Q: The target is an anti-sigma factor antagonist from Bacillaceae, with this sequence: MNISVKLLQESTRVKGDITGEIDAFTAPILREKLAEINVTENLYIELNLKDVSYMDSTGLGVFVGFYKSVNASNGHLELTGLSSRLKRLFDITGLGEIMDIRTASEEVKIDETV

The starting antibody Fv, numbered sequentially along each chain, is: VH: EVQLQQSGPVLVKPGASVKISCKASGYSLAYYYMHWVRQSNGKSLEWIGRIDDLLGLTSYKHNFKDKASLTVDKSSSTAYMELHSLTSEDSAVYYCARGKLSYWGQGTTLTVSS VL: QAVVTQESALTTSPGETVTLTCRSSTGLFASLLLVNWVQEKPDHLFTGLIAGVINRVPGVPARFSGSLIGDKAALTITGAQTEDEAIYFCALRYFVNYVFGGGTKLTVL

The predicted pose of the binder on its target:
């Protein structure tokens, strides 16, 4: 029943690492942390969920709400590092093709110096 | 099996409005963005905007924000684009395309002529 | 603001391998994660080929493949066929929208 949210915001990018469990108890903490992001036009936001061990529908709702706010500002939100099990929560509800979600196994290795 | 059927060609005078339809079959319209794109004579393709039916989100390229209005009718599985205050510069072929531009409608030719 | 550049025309022969390229003026890493390739045949017939750099759209022949080569996205046709004569567009996902290249006219003689 714990969550850690580490955010690094640069002028055009935000990288976040989310760790722990996302449920009705921790979801408010996650929501408040994401609200600290100054969402502007052309902001690229990557949230890495590699270390999220559990998520329920309450957690899903936090990400959906955040996605809506980013989309309203013409920003880009990407969720990365998900297990296949966590990805399935999005797929069951039809969100897997609407939101930009990549599992750890689907990551394309793209180097900034390539 | 996936098919996008667009309404037929349109000839209108400057200043008019037109509504172009895109009927989807072979999938649920709720699970993918519908994109709208135009191709002017002798020009590259130009993205206009997108709409999803699941979250009710719309996004427009800046220069189309006051030109286009995107809607969806769930009951008929049909997406619509209304174009306003038409000028001869809006004469083009207009397409609907699903998701990651995987499936395209046949195009709707719009001619704006005095 | 981003400009996407493609070769204007290429010529190949049946059975040859040809590679079409796509480059963004704003750099490729932020925009190339979501690169798509689309084919236009006569009478405005548009067909998606590659969705997201390397993923072929279902039903697209295996001779079509997408890749990254240096700072460019690439579409390779291995063993070109006469029916591959078409115009090929790349579309780069740029935040919520797509930015299209000018298209490459491929001639197969």
């Amino acid at each position: 029943m714990n969550i850690s949210v580490k955010l690094l915001q640069e002028s055009t990018r935000v990288k976040g690492d989310i760790t722990g469990e996302i449920d009705a108890f921790t979801a408010p903490i996650l929501r408040e942390k994401l609200a600290e992001i100054n969402v502007t036009e052309n902001l690229y936001i990557e949230l890495n969920l590699k270390d999220v061990s559990y998520m329920d529908s309450t957690g899903l709702g936090v990400f959906v709400g955040f996605y809506k706010s980013v989309n309203a500002s013409n920003g880009h939100l990407e969720l990365t590092g998900l297990s296949s099990r966590l990805k399935r929560l999005f797929d069951i509800t039809g969100l897997g093709e609407i939101m930009d979600i990549r599992t750890a196994s689907e990551e394309v290795k793209i180097d900034e110096t390539v | 099996e996936v098919q996008l059927q667009q309404s037929g060609p349109v000839l209108v005078k400057p200043g008019a409005s037109v509504k172009i339809s895109c009927k989807a079959s072979g999938y649920s319209l709720a699970y993918y963005y519908m994109h709208w794109v135009r191709q002017s004579n002798g020009k590259s393709l130009e993205w206009i905007g997108r709409i999803d039916d699941l979250l009710g989100l719309t996004s427009y390229k800046h220069n189309f924000k006051d030109k286009a209005s995107l809607t969806v009718d769930k009951s008929s599985s049909t997406a619509y684009m209304e174009l306003h205050s038409l000028t001869s510069e809006d004469s083009a072929v207009y397409y609907c395309a699903r998701g990651k531009l995987s499936y395209w409608g046949q195009g709707t030719t719009l001619t704006v002529s005095s | 603001q981003a400009v996407v550049t493609q070769e204007s025309a290429l010529t190949t022969s049946p059975g040859e391998t040809v590679t079409l390229t796509c480059r963004s003026s704003t750099g490729l890493f932020a925009s190339l994660l979501l690169v798509n390739w689309v084919q236009e045949k006569p009478d405005h017939l548009f067909t998606g080929l590659i969705a997201g750099v390397i993923n072929r759209v279902p039903g697209v022949p295996a001779r079509f493949s997408g890749s990254l080569i240096g700072d460019k996205a690439a579409l390779t046709i291995t063993g070109a066929q006469t029916e591959d004569e078409a115009i090929y567009f790349c579309a780069l996902r740029y935040f919520v929208n797509y930015v299209f290249g000018g298209g490459t006219k491929l001639t197969v003689l």

A: All structures and outcomes here are computed, not measured, and each effect comes from comparing predicted interfaces.

Q: The first round pairs VL Y94→F with VL V96→T in CDR-L3. Y94 has no steady target contact, while V96 rests against target N74. What happens?

A: Predicted binding is far weaker, and no reliable pose emerges. One substitution removes a hydroxyl and the other adds one, but their effects cannot be separated here. The starting design remains the reference.

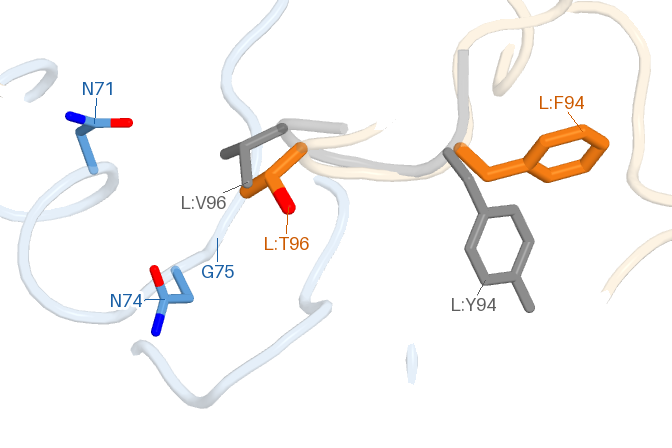
VL V96→T and Y94→F near target N71, N74 and G75, with old side chains gray, new ones orange and target residues blue. Here and below, any dashes link polar atoms that lie close in one sampled model; the text follows the consensus of the predictions, so the two can differ.

Q: VH Y32, in CDR-H1, lies against target E97. What does Y32→E do?

A: It is expected to hurt badly, leaving the antibody without a well-defined placement. Replacing a ring with an acid beside the acidic E97 probably costs packing and adds repulsion.

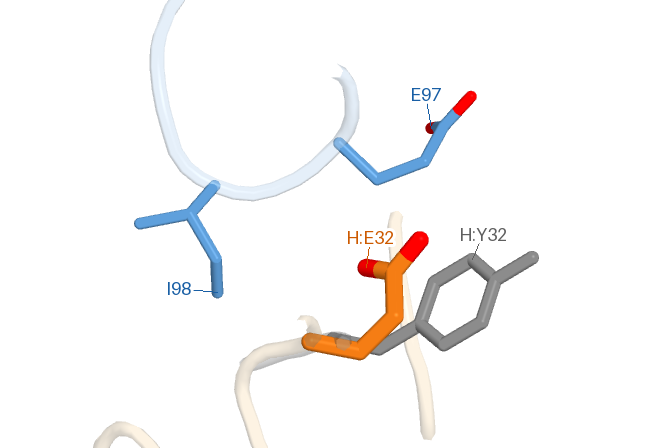
VH Y32→E, laid onto the earlier pose, with target E97 and I98.

Q: Next come VL F29→H and VL R93→H. F29, in CDR-L1, makes no consistent contact, and R93, in CDR-L3, forms a salt bridge with target D100.

A: The modelled interface deteriorates sharply, with no trustworthy pose. Histidine is shorter than arginine and mostly uncharged, so it is unlikely to keep the salt bridge, though the substitution at VL 29 may contribute too.

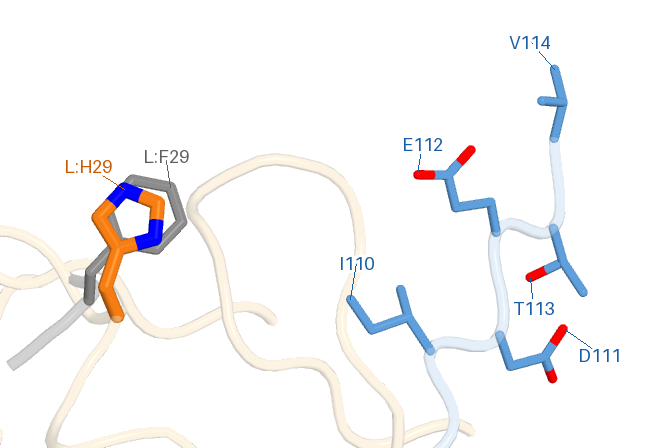
VL F29→H with target residues I110 to V114.

Q: VH Y31, in CDR-H1, sits against a target loop at G94. How does Y31→W fare?

A: This variant is predicted to bind much worse, and its position on the target is uncertain. Glycine lets a side chain approach the backbone closely, but tryptophan's rigid double ring may be too broad for this spot.

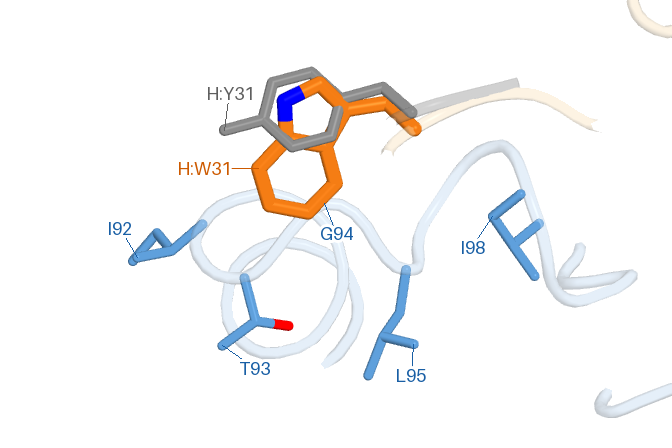
VH Y31→W, laid onto the earlier pose, near target T93, G94 and L95.

Q: What about VL V96→L, at the contact with target N74?

A: Predicted binding is again far weaker, with no settled pose. Leucine is also nonpolar, but it reaches farther and branches differently, which suggests limited room against this target loop.

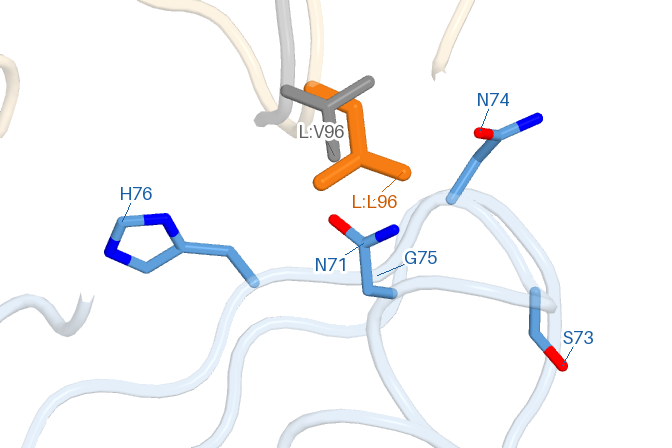
VL V96→L, laid onto the earlier pose, near target N71, N74 and G75.

Q: VL L32, in CDR-L1, has no regular contact with the target. What follows from L32→Y?

A: The design is predicted to bind more tightly and becomes the reference. The tyrosine packs against R13 and Y44 on the target's strands and hydrogen-bonds to R13. A longer, flat side chain with a polar tip apparently reaches a surface that leucine leaves unused.

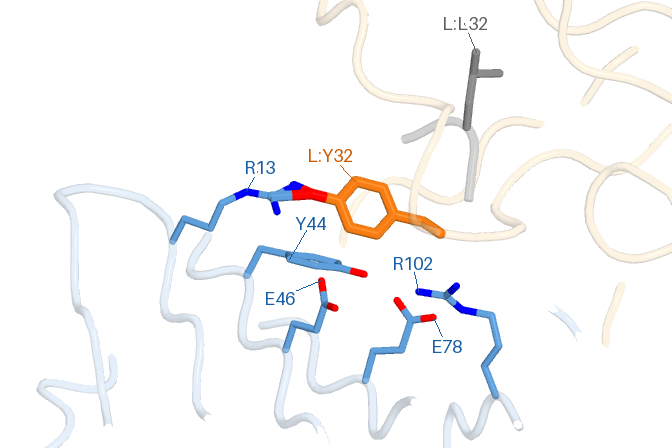
VL L32→Y, with the old binder laid onto the new pose, near target R13 and Y44.

Q: With VL Y32 carried forward, what does VH Y31→H do at target G94?

A: It is expected to hurt. Histidine still touches G94, while across the interface VL A30 loses contact with target I110. The smaller, more polar ring may cover the loop less well, but the contacts offer no clear explanation.

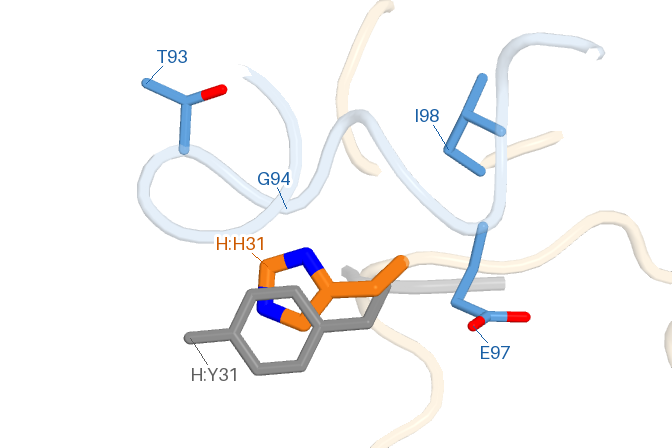
VH Y31→H with target T93, G94, E97 and I98.

Q: And VL V96→T alone, where valine meets target N74?

A: Predicted binding is weaker than for the reference. Threonine gives up the N74 packing and only grazes target N71 and G75. It has nearly valine's shape, so swapping a methyl for a hydroxyl is the likely cost. Taken with the leucine result, this suggests the site favors a side chain both compact and nonpolar.

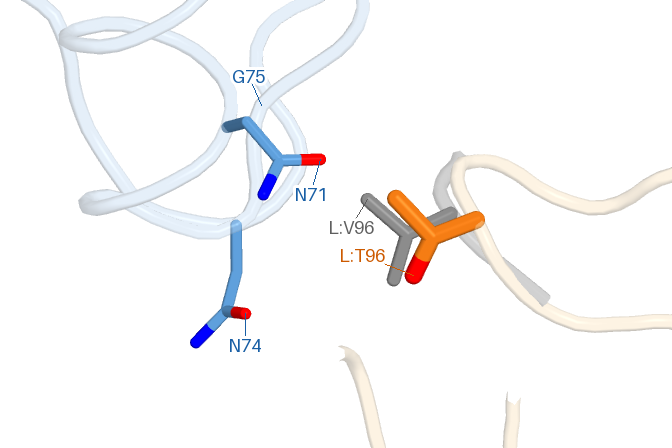
VL V96→T with target N71, N74 and G75.

Q: This round combines VH Y31→H and VH Y32→H, whose tyrosines touch target G94 and E97 respectively. How does it compare?

A: The pair is predicted to bind worse. VH H31 touches target G94 and I98, and VH H32 keeps the E97 contact, but VL A30 parts from target I110 and VL F95 from target G75. Since Y31→H is unfavorable alone, it may account for the decline without any harm from Y32→H.

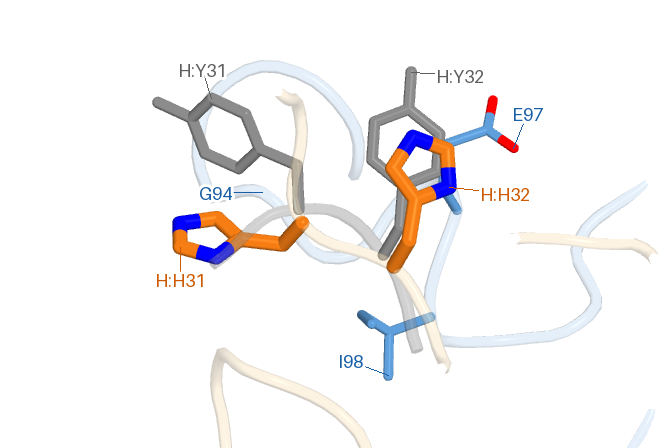
VH Y31→H and Y32→H with target G94, E97 and I98.

Q: VH R50, in CDR-H2, hydrogen-bonds to N71 on a target helix, while VL L34, in CDR-L1, has no stable contact. What comes of VH R50→F with VL L34→N?

A: The modelled interface deteriorates greatly, and no dependable pose remains. Phenylalanine cannot supply the hydrogen bond, which is one plausible cause. The polar asparagine might also unsettle its own loop.

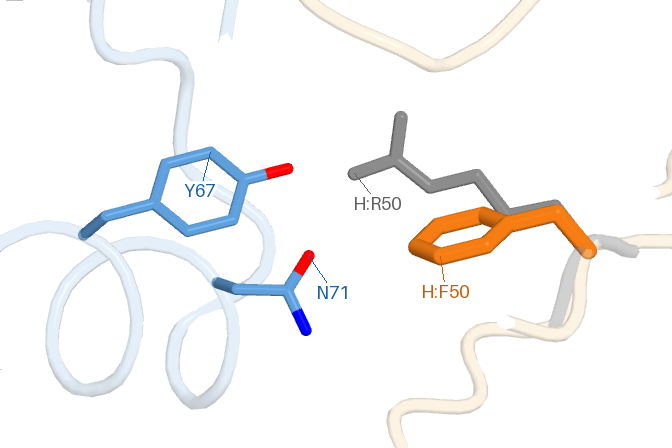
VH R50→F, laid onto the earlier pose, with target Y67 and N71.

Q: Now take VH Y32→S with VH L55→R. Y32 touches target E97, and L55, in CDR-H2, nestles among target V64, Y67, K68 and L95.

A: Together they are expected to hurt severely, and the binding mode becomes unclear. Serine removes the ring beside E97, while arginine brings a positive charge into a largely nonpolar patch next to K68. Either could be responsible.

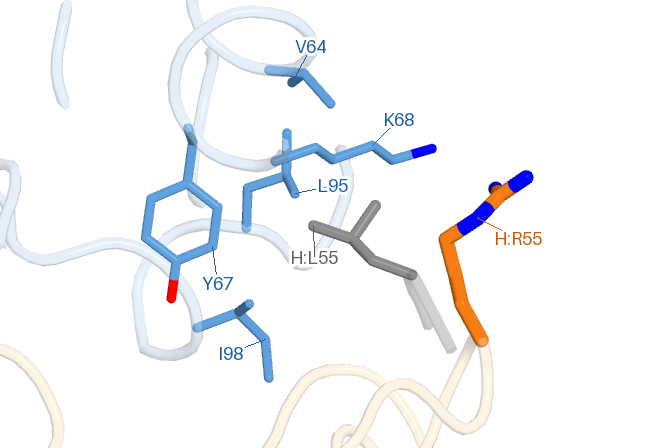
VH L55→R, laid onto the earlier pose, among target V64, Y67, K68, L95 and I98.

Q: What about VH L55→V alone, in that same patch?

A: It is predicted to bind far more weakly, without a convincing pose. Nonpolar character alone seems insufficient: valine is shorter and branches near the backbone, so it probably cannot fill the space between the target's helix and L95.

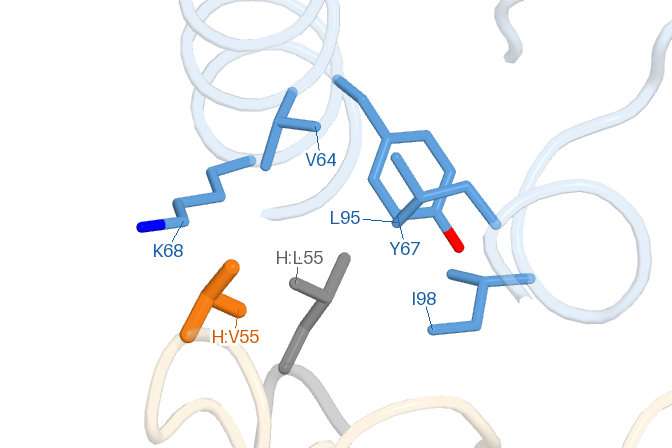
VH L55→V among target V64, Y67, K68, L95 and I98.

Q: VH K100, in CDR-H3, only brushes target E97. What is the effect of K100→E?

A: Predicted binding is much weaker, and the complex has no reliable arrangement. Charge acts beyond direct contact, so an acid here may be repelled by target E97 and D100. That reading also fits VH Y32→E.

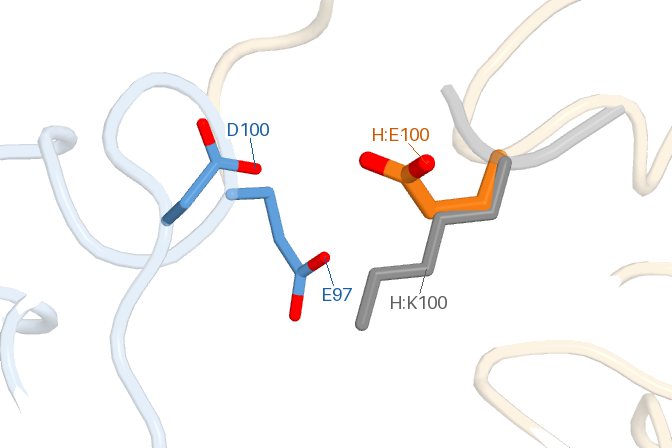
VH K100→E, laid onto the earlier pose, with target E97 and D100.

Q: Another round joins VH Y32→H and VH D52→S. Y32 lies on target E97, and D52, in CDR-H2, on target I98. What is the outcome?

A: The modelled interface improves greatly, and this design becomes the reference. VH H32 still packs against E97, while VH S52 scarcely reaches I98. VL A30 loses target I110 here too, so that contact seems dispensable.

The contacts do not explain the gain. Possibly serine avoids the cost of burying a charge against nonpolar I98, near the acidic E97, but neither substitution is tested alone.

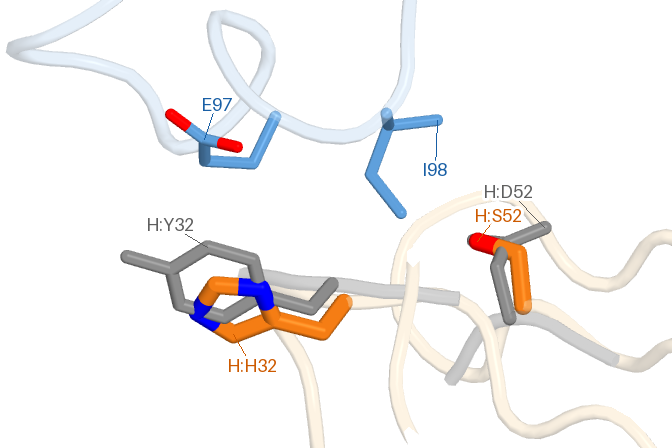
VH Y32→H and D52→S with target E97 and I98.

Q: On that reference, what about VH Y31→R with VH L57→I? Y31 touches target G94, and L57, in CDR-H2, lies along target Y67, K68 and N71.

A: Predicted binding is essentially unchanged, so the reference stays. VH R31 keeps G94 and hydrogen-bonds to the backbone of target D91, while VH I57 keeps leucine's partners. The backbones of VH L55 and T58 gain hydrogen bonds to target K68 and N71 respectively, but VL Y32 stops packing on target R13. Gains and losses may cancel; extra hydrogen bonds do not guarantee a better interface.

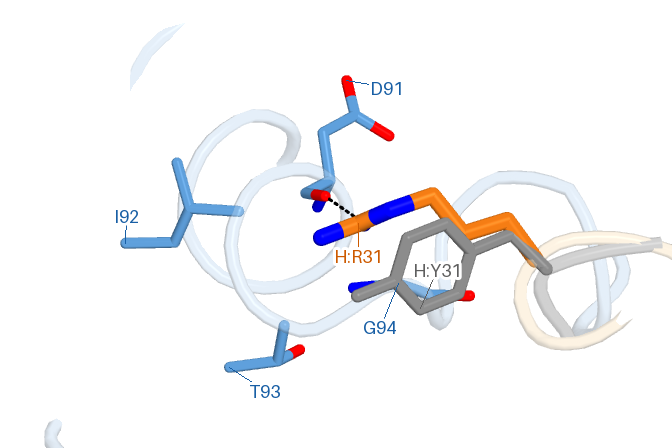
VH Y31→R with target D91, I92, T93 and G94.

Q: And VH Y31→F with VH H32→Y, at the contacts with target G94 and E97?

A: The variant is predicted to bind about as well as the reference, and it is not carried forward. Both rings keep their partners, so the hydroxyl at VH 31 looks unnecessary. Restoring tyrosine at VH 32 has no evident cost in this pair, which hints that D52→S drives the earlier gain, though it does not prove it.

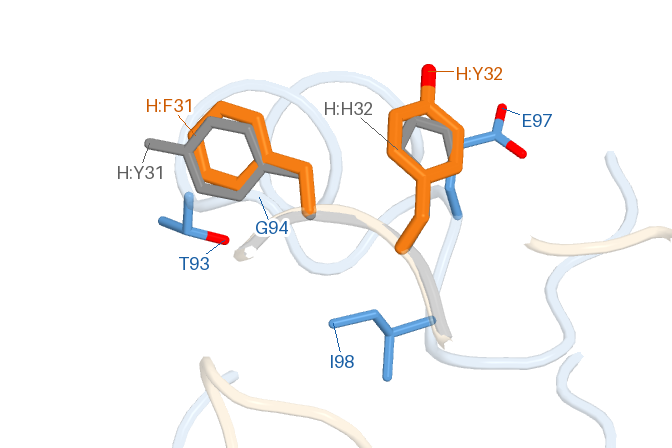
VH Y31→F and H32→Y with target T93, G94, E97 and I98.

Q: Which design is best overall?

A: The one carrying VL L32→Y, VH Y32→H and VH D52→S. It has a confidently modelled interface and is predicted to bind far more tightly than the start. Its sequence is: VH: EVQLQQSGPVLVKPGASVKISCKASGYSLAYHYMHWVRQSNGKSLEWIGRISDLLGLTSYKHNFKDKASLTVDKSSSTAYMELHSLTSEDSAVYYCARGKLSYWGQGTTLTVSS VL: QAVVTQESALTTSPGETVTLTCRSSTGLFASYLLVNWVQEKPDHLFTGLIAGVINRVPGVPARFSGSLIGDKAALTITGAQTEDEAIYFCALRYFVNYVFGGGTKLTVL

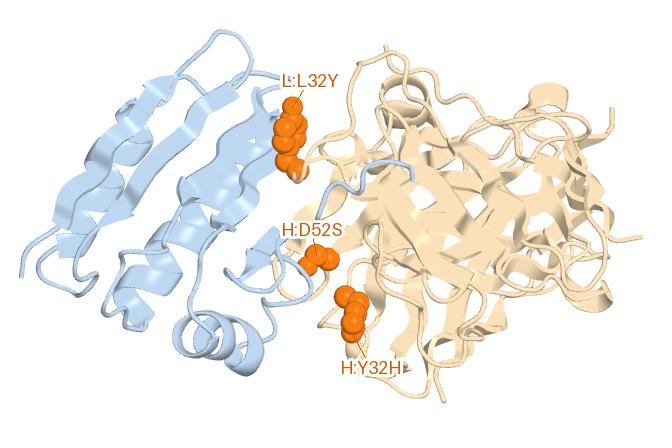
The whole final complex, with the target pale blue, the binder pale orange and side chains that differ from the start as orange spheres.

Q: What does this target want from a binder?

A: On the target's helix and the neighboring L95 and I98, the predictions favor nonpolar packing from CDR-H2: leucine at VH 55, and leucine or perhaps isoleucine at VH 57. Hydrogen bonds border this patch, from VH Y33 to target Y67 and from VH R50 and S59 to target N71, although Y33 and S59 are never varied.

Beside target G94, they favor tyrosine at VH 31, with phenylalanine or arginine tolerated in the pairs tried. Near target E97 and I98, they favor histidine or tyrosine at VH 32, lysine at VH 100 and, probably, a small neutral residue at VH 52.

On the target's strands, they favor tyrosine at VL 32 against R13 and Y44. The best design also keeps VL R93 paired with target D100, and the untested VL F95 spread across target N42, L43, Y44, G75 and H76. Valine suits VL 96, against target N74.

The predictions argue against acids near target E97 and D100, a shortened side chain at VH 55, tryptophan or histidine at VH 31, and leucine or threonine at VL 96. Replacing VH R50 or VL R93 also looks risky, though that evidence comes only from paired substitutions.